The binder covers a mostly helical surface on a DUF4325 domain-containing protein from Bacteroidota, where two stretches of the chain form a small hydrophobic patch among polar and charged side chains. The binder is a nanobody, and both chains are numbered sequentially, with no antibody scheme. Nothing here comes from a binding measurement: structures and outcomes alike are computed.

Target sequence: MAILKISTDFSPFPGARYLSDGEESGQKFYEERLKQAFQDAIANGEKLTVDLDDTAGYASSFLDESFGRLAEDFTVATVLKNIEIISNDEPDWKEKILTDYIPNAPKRKKRVAA

Starting nanobody: DVQLVESGGGLVQAGGSLRVSCAASGRTLSDYVVGWFRQAPGKEREFVAAIWGDTGATYYADSVKGRFTISRDSAKNTVYLQMNSLKPEDTAVYYCAALDILGPFGLKNPKIYDYWGQGTQVTVSS

Co-folded model of the target and the binder:
Amino acid sequence: MAILKISTDFSPFPGARYLSDGEESGQKFYEERLKQAFQDAIANGEKLTVDLDDTAGYASSFLDESFGRLAEDFTVATVLKNIEIISNDEPDWKEKILTDYIPNAPKRKKRVAA
Amino acid sequence: DVQLVESGGGLVQAGGSLRVSCAASGRTLSDYVVGWFRQAPGKEREFVAAIWGDTGATYYADSVKGRFTISRDSAKNTVYLQMNSLKPEDTAVYYCAALDILGPFGLKNPKIYDYWGQGTQVTVSS
């Protein structure tokens, strides 16, 4: 079982969307932790469990920038099939990740709008 | 069903470069993760690299990271493996394979890939 606990593996104080907003951003979390952890888990035939508990909380922009990008890179189907979310501190974060940020992430074509 | 045909193998000096291709027919590769595996004599097939056909996301084995680049040409329904800084230990038959994104996942596990090419020999001389 592959586990990524945000409070210990990244920060107990997650910030806003971009690195320009601070070091504990959703962008940094995706680029330095979440993307690689997810790829390694599914490479080994495992699901990735992301544990959200024990932080100061999460901005919607943090969750969207990290989990939304995961869906953009690996498809919604791949991500939902291979991710588990623990969020006992606030079950609404898990719900929004699984029903909004991942499924509704627009599939971006770089440099081209629909 | 998708049919896969590898090409571009050959003999190359250590330190050189070579590009192998995996041409697909029957179905678009956008429904698959396409992986490259290699098999040296007397060894098991080993994972090399993978690409999501739809999104272009990539994943590499540690032994080739930084030297090999996997890419795709959606118009030609073809996946490429550019191999740079080749070493004698890269000598193997190279196979491409397709993994249905709706099926079981395990990028490194050859047993779950549904479709395979016949392979192309890459030989790296000292």

In the starting design, the first baseline, W52 of CDR2 and F105 and L107 of CDR3 converge on target I42. The CDR3 backbone hydrogen-bonds to target I42, A43 and K81, and CDR2 to target Q39, D40 and D73. All substitutions are in the binder.

The first variant is L102I+G106R. L102 bonds through its backbone to target K81, and G106 grazes target I42, A43 and G45. The pair is predicted to underperform the baseline by a wide margin, and no reliable binding pose emerges. Arginine may not fit where glycine lies so near the target.

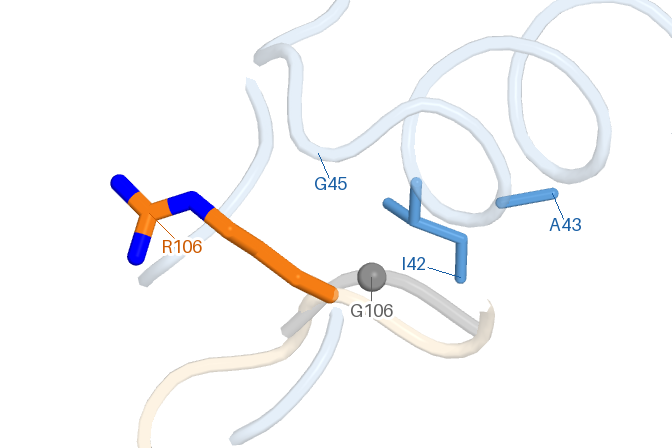
G106R beside target I42, A43 and G45, with the old residue gray, the new one orange and target residues blue. In every panel, a dashed line is a polar contact in that particular model; the text goes by what most predictions agree on, which may be fewer bonds.

W52K+Y59S replaces two aromatics: W52 rests on target I42 and F74, while Y59 lies along target Q39, D40 and A43 and hydrogen-bonds to D40. The resulting binder is expected to grip far less firmly. It cannot be placed with confidence, probably because lysine and serine supply neither broad, flat surface.

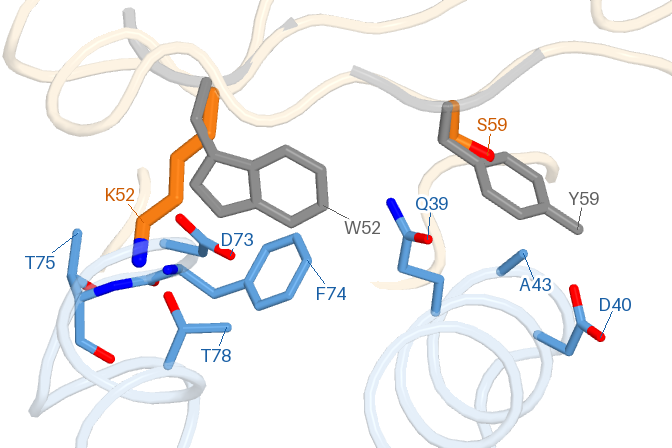
W52K+Y59S laid onto the baseline pose, with target Q39, D40, A43, F74 and T78.

In D54T+L107Y, D54 only brushes target T75, whereas L107 meets target I42 and A43 with both side chain and backbone. The computed call is that binding is sharply down. The pose is uncertain, and tyrosine may be too large to let the backbones pair.

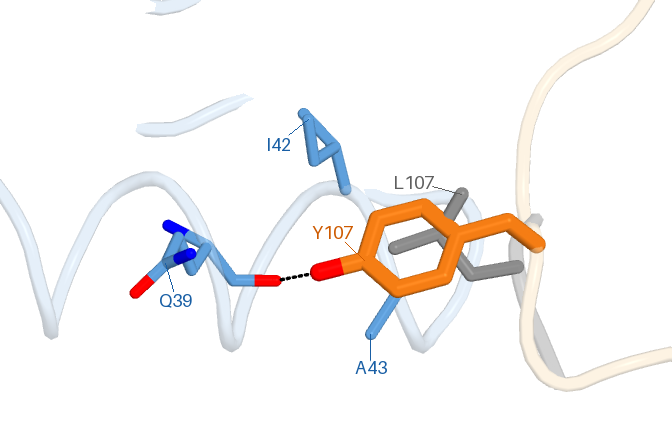
L107Y with target Q39, I42 and A43.

G53F+L102D alters a glycine with no stable target contact and the leucine whose backbone bonds to target K81. Predicted binding is improved, and both substitutions enter the baseline. F53 still has no lasting contact and D102 keeps the bond, while A57 gains target D73 and L107 stops packing against target I42. Aspartate may complement the nearby lysine's charge, or F53 may shape CDR2; the two effects cannot be separated.

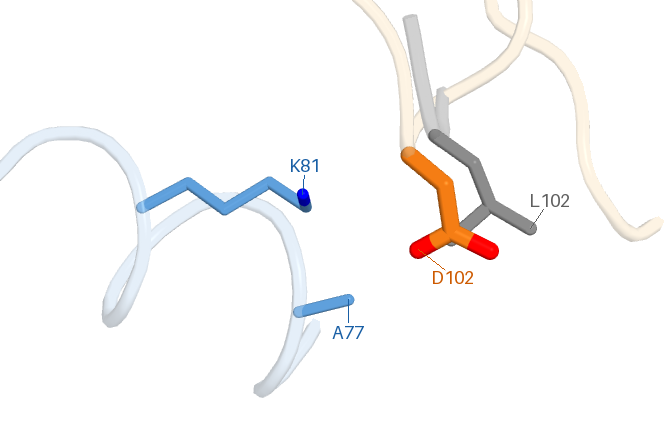
L102D with target A77 and K81.

Y59H+G106R changes the tyrosine bonded to target D40 and the glycine skimming target I42, A43 and G45. Its modelled standing is far below the baseline, with no dependable pose. Both variants containing G106R fare this way, casting suspicion on arginine, though histidine may also fall short of D40.

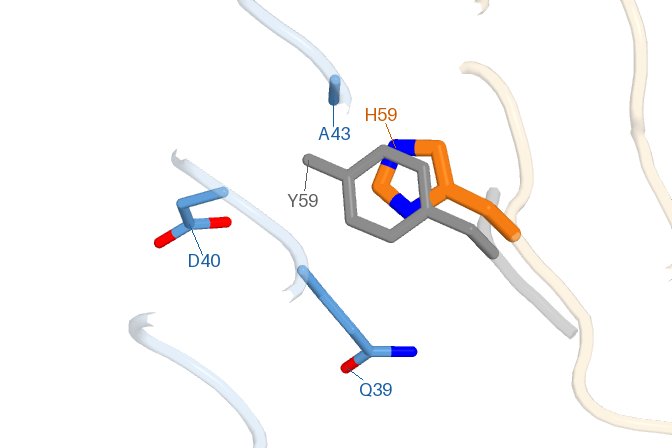
Y59H with target Q39, D40 and A43.

Y59K+D102G removes the ring lying on target Q39 and A43, along with the aspartate beside target K81. It yields a much weaker predicted grip and no trustworthy pose. Lysine could in principle pair with target D40, but lost ring packing or a looser CDR3 may outweigh that.

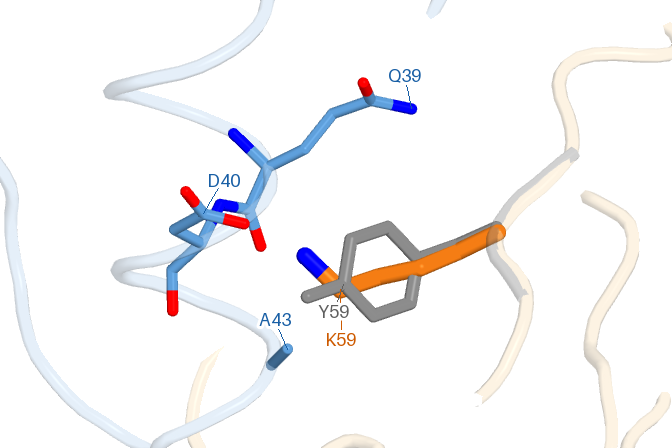
Y59K laid onto the baseline pose, with target Q39, D40 and A43.

T55I+F105L concerns a threonine bonded to the backbone of target D73 and a phenylalanine seated on target I42 and T78. Here the prediction is a steep drop in binding, with the pose unresolved. Isoleucine has no hydroxyl to donate and leucine offers less surface than phenylalanine, so either could be responsible.

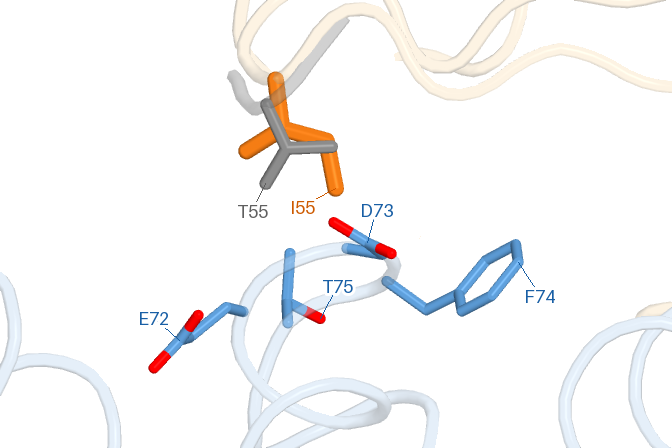
T55I with target E72, D73, F74 and T75.

D102K+L107I changes two residues held by backbone bonds, D102 to target K81 and L107 to target I42 and A43. Modelled binding is impaired. Those bonds survive and I107 even adds packing against I42, so the contacts do not explain the loss. Repulsion between K102 and target K81 is one possibility.

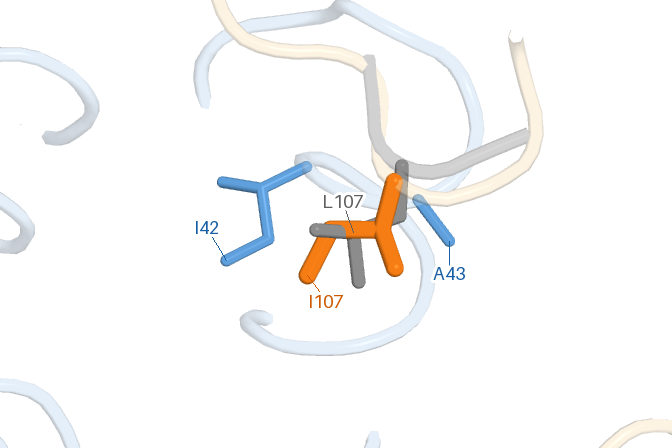
L107I with target I42 and A43.

F105I+L107V shortens the side chains lying on target I42 and T78 and on target A43, respectively. This variant is predicted to trail the baseline badly, and it finds no convincing pose. Two smaller, beta-branched residues may leave the hydrophobic patch poorly covered.

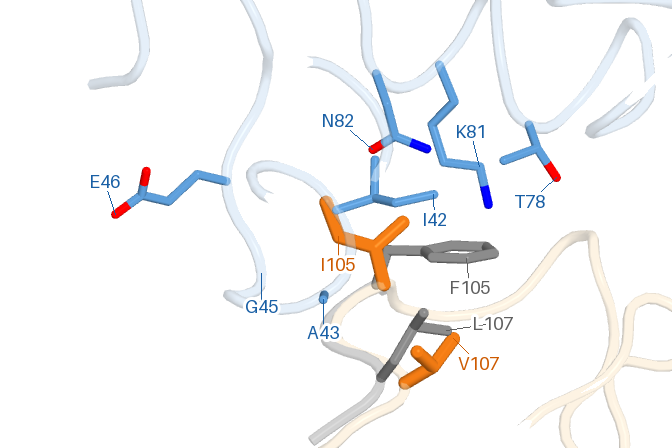
F105I+L107V with target I42, A43, T78 and N82.

D102F+L107Y puts aromatics at the positions whose backbones bond to target K81 and to target I42 and A43. The computed grip is far less firm, and the placement is unreliable. L107Y now appears in two large losses with different partners, suggesting that tyrosine crowds this site.

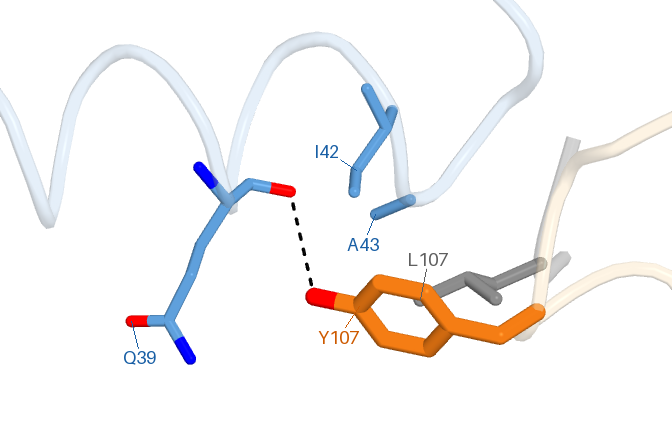
L107Y beside target Q39, I42 and A43.

Y59W+I101M replaces the tyrosine bonded to target D40 and an isoleucine lightly touching target T75, A77, T78 and K81. The call is that predicted binding is down. W59 reaches target F74 and bonds to the backbone of target Q39 instead of D40, M101 makes no stable contact, and W52 loses its hold on target I42. The larger ring may gain its contacts by displacing its neighbors.

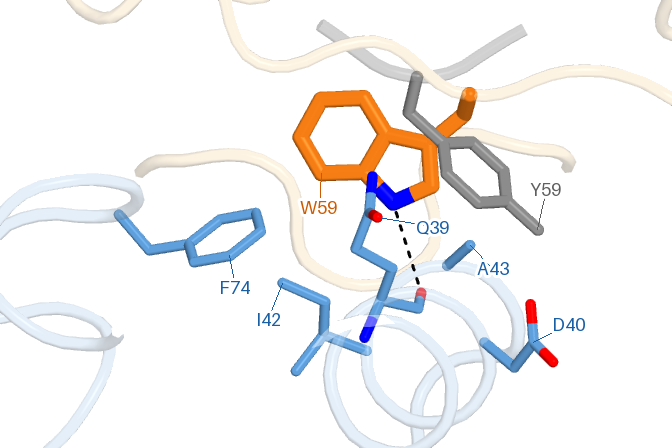
Y59W with target Q39, D40, I42, A43 and F74.

A57M lengthens a small side chain that sits against target D73 and F74. Binding is expected to improve, and M57 joins the baseline. Methionine keeps both contacts and adds target K35. Its flexible, nonpolar chain probably fills space that alanine leaves open, perhaps along the hydrocarbon part of the lysine.

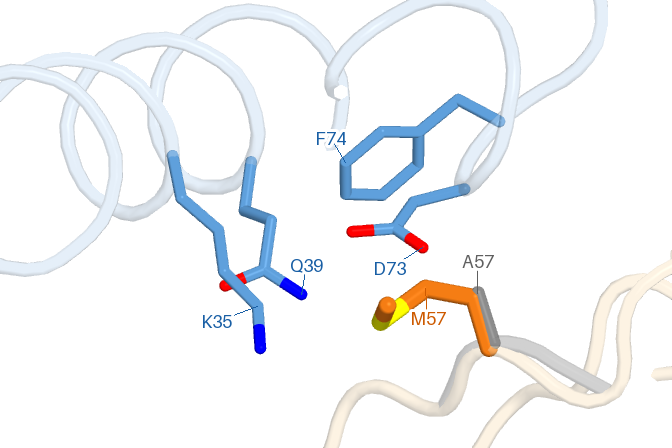
A57M with target K35, Q39, D73 and F74.

In W52L+P104D, the proline has no regular target contact, while W52 now lies against target I42, F74 and T78 and hydrogen-bonds to the last two. The variant greatly underperforms the baseline in the prediction, with no credible pose. Leucine cannot make those side-chain bonds, and removing proline may also loosen CDR3.

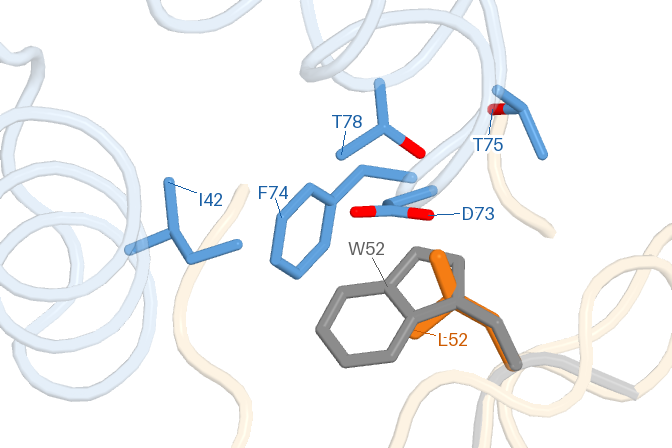
W52L laid onto the baseline pose, with target I42, F74 and T78.

W52F+F105I changes that same tryptophan together with F105, which now touches target I42, T78 and N82. This binder is predicted to grip about as firmly as the baseline, which is retained. F52 keeps all three packing partners without the hydrogen bonds, I105 loses T78, and L107 regains I42. An aromatic face at 52 seems to matter more than its polar bonds.

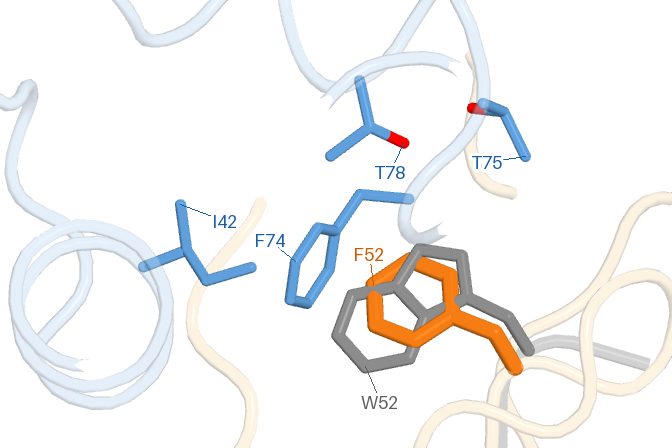
W52F with target I42, F74, T75 and T78.

F105I alone takes the ring away from target I42, T78 and N82. The computed verdict is that binding is down. I105 keeps I42 and N82, but neither it nor W52 packs against T78, and new backbone bonds from G103 and G106 apparently do not compensate. By comparison, W52F seems to offset the cost of isoleucine in the preceding variant, perhaps by keeping T78 covered.

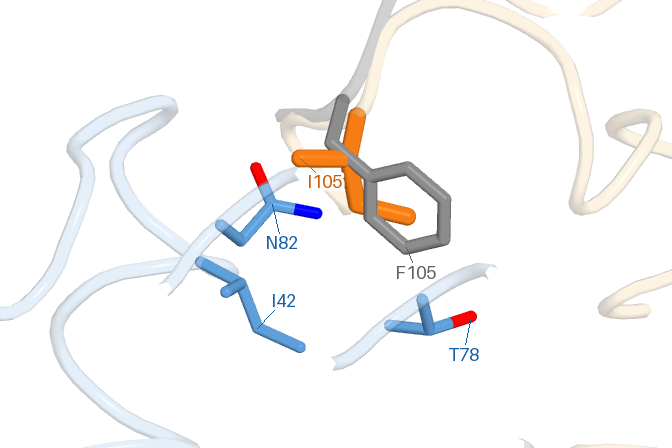
F105I with target I42, T78 and N82.

I101R+G106L replaces an isoleucine now resting on target A77 and the glycine close to target I42, A43 and G45. Predicted binding is severely impaired, and no pose is secure. Every variant that adds a side chain at 106 has this result, consistent with a tight turn needing glycine, although none changes it alone.

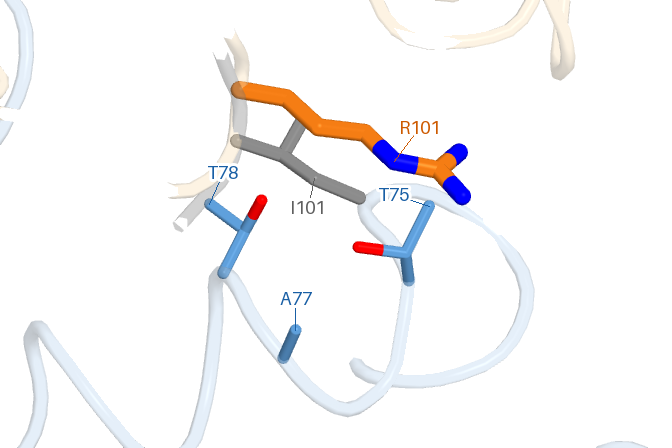
I101R with target T75, A77 and T78.

I101Q+F105Q puts amides in place of hydrophobic contacts with target A77 and with target I42, T78 and N82. Its computed standing is far beneath the baseline. Q101 makes a backbone bond to T78, but Q105 retains only I42, and W52 loses both hydrogen bonds and its packing against T78. Polar groups appear to suit this patch poorly and to unsettle the tryptophan.

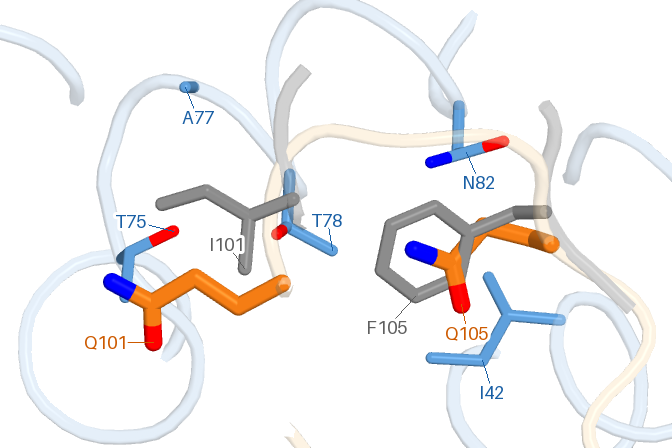
I101Q+F105Q with target I42, T75, A77, T78 and N82.

D102F+K108L exchanges two charged residues: D102, bonded by its backbone to target K81, and K108, which holds target A43 and hydrogen-bonds to target N44. It yields a firmer predicted grip and becomes the baseline. F102 settles on target A77, and L108 keeps the packing and backbone bond with A43. Added nonpolar contact plausibly outweighs the lost bonds to K81 and N44, though neither substitution is isolated.

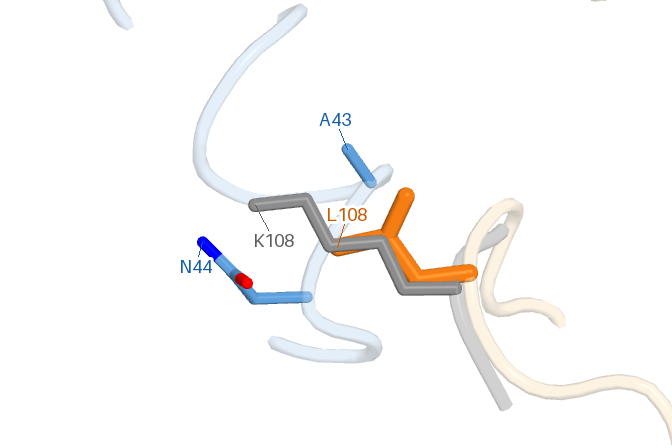
K108L with target A43 and N44.

M57A restores alanine where methionine touches target K35, D73 and F74. The call is for lower predicted binding, so M57 stays. Only the K35 contact disappears, supporting the inference that the longer reach is what helps.

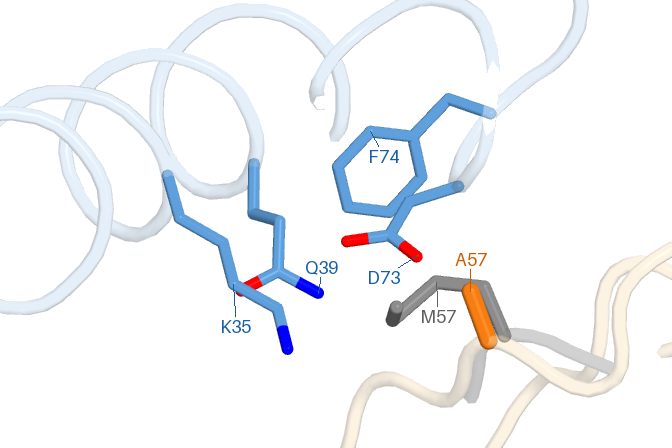
M57A with target K35, Q39, D73 and F74.

The best design carries G53F+A57M+L102F+K108L relative to the start. It is predicted to bind far better than the starting nanobody, with moderate confidence in its modelled interface.

Final nanobody: DVQLVESGGGLVQAGGSLRVSCAASGRTLSDYVVGWFRQAPGKEREFVAAIWFDTGMTYYADSVKGRFTISRDSAKNTVYLQMNSLKPEDTAVYYCAALDIFGPFGLLNPKIYDYWGQGTQVTVSS

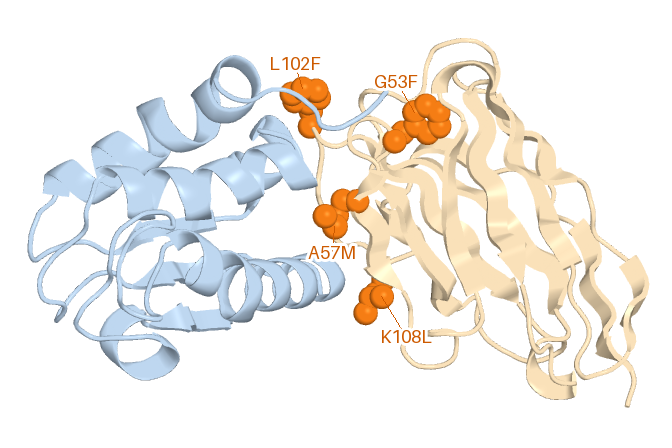
The final complex, with the target pale blue, the binder pale orange and the side chains of G53F+A57M+L102F+K108L as orange spheres.

The predictions favor a binder that covers target I42, F74 and T78 with aromatic rings at 52 and 105. Around this core they favor tyrosine at 59 to bond with target D40, threonine at 55 for the backbone of target D73 and, most clearly, methionine at 57 to reach target K35. In CDR3 they favor hydrophobic residues at 101 and 102 against target A77, glycine at 106, and leucines at 107 and 108, whose backbones pair with target I42 and A43. They disfavor nonaromatic residues at 52, smaller or polar ones at 105, bulk at 106 and tyrosine at 107, although most of these cautions rest on paired substitutions.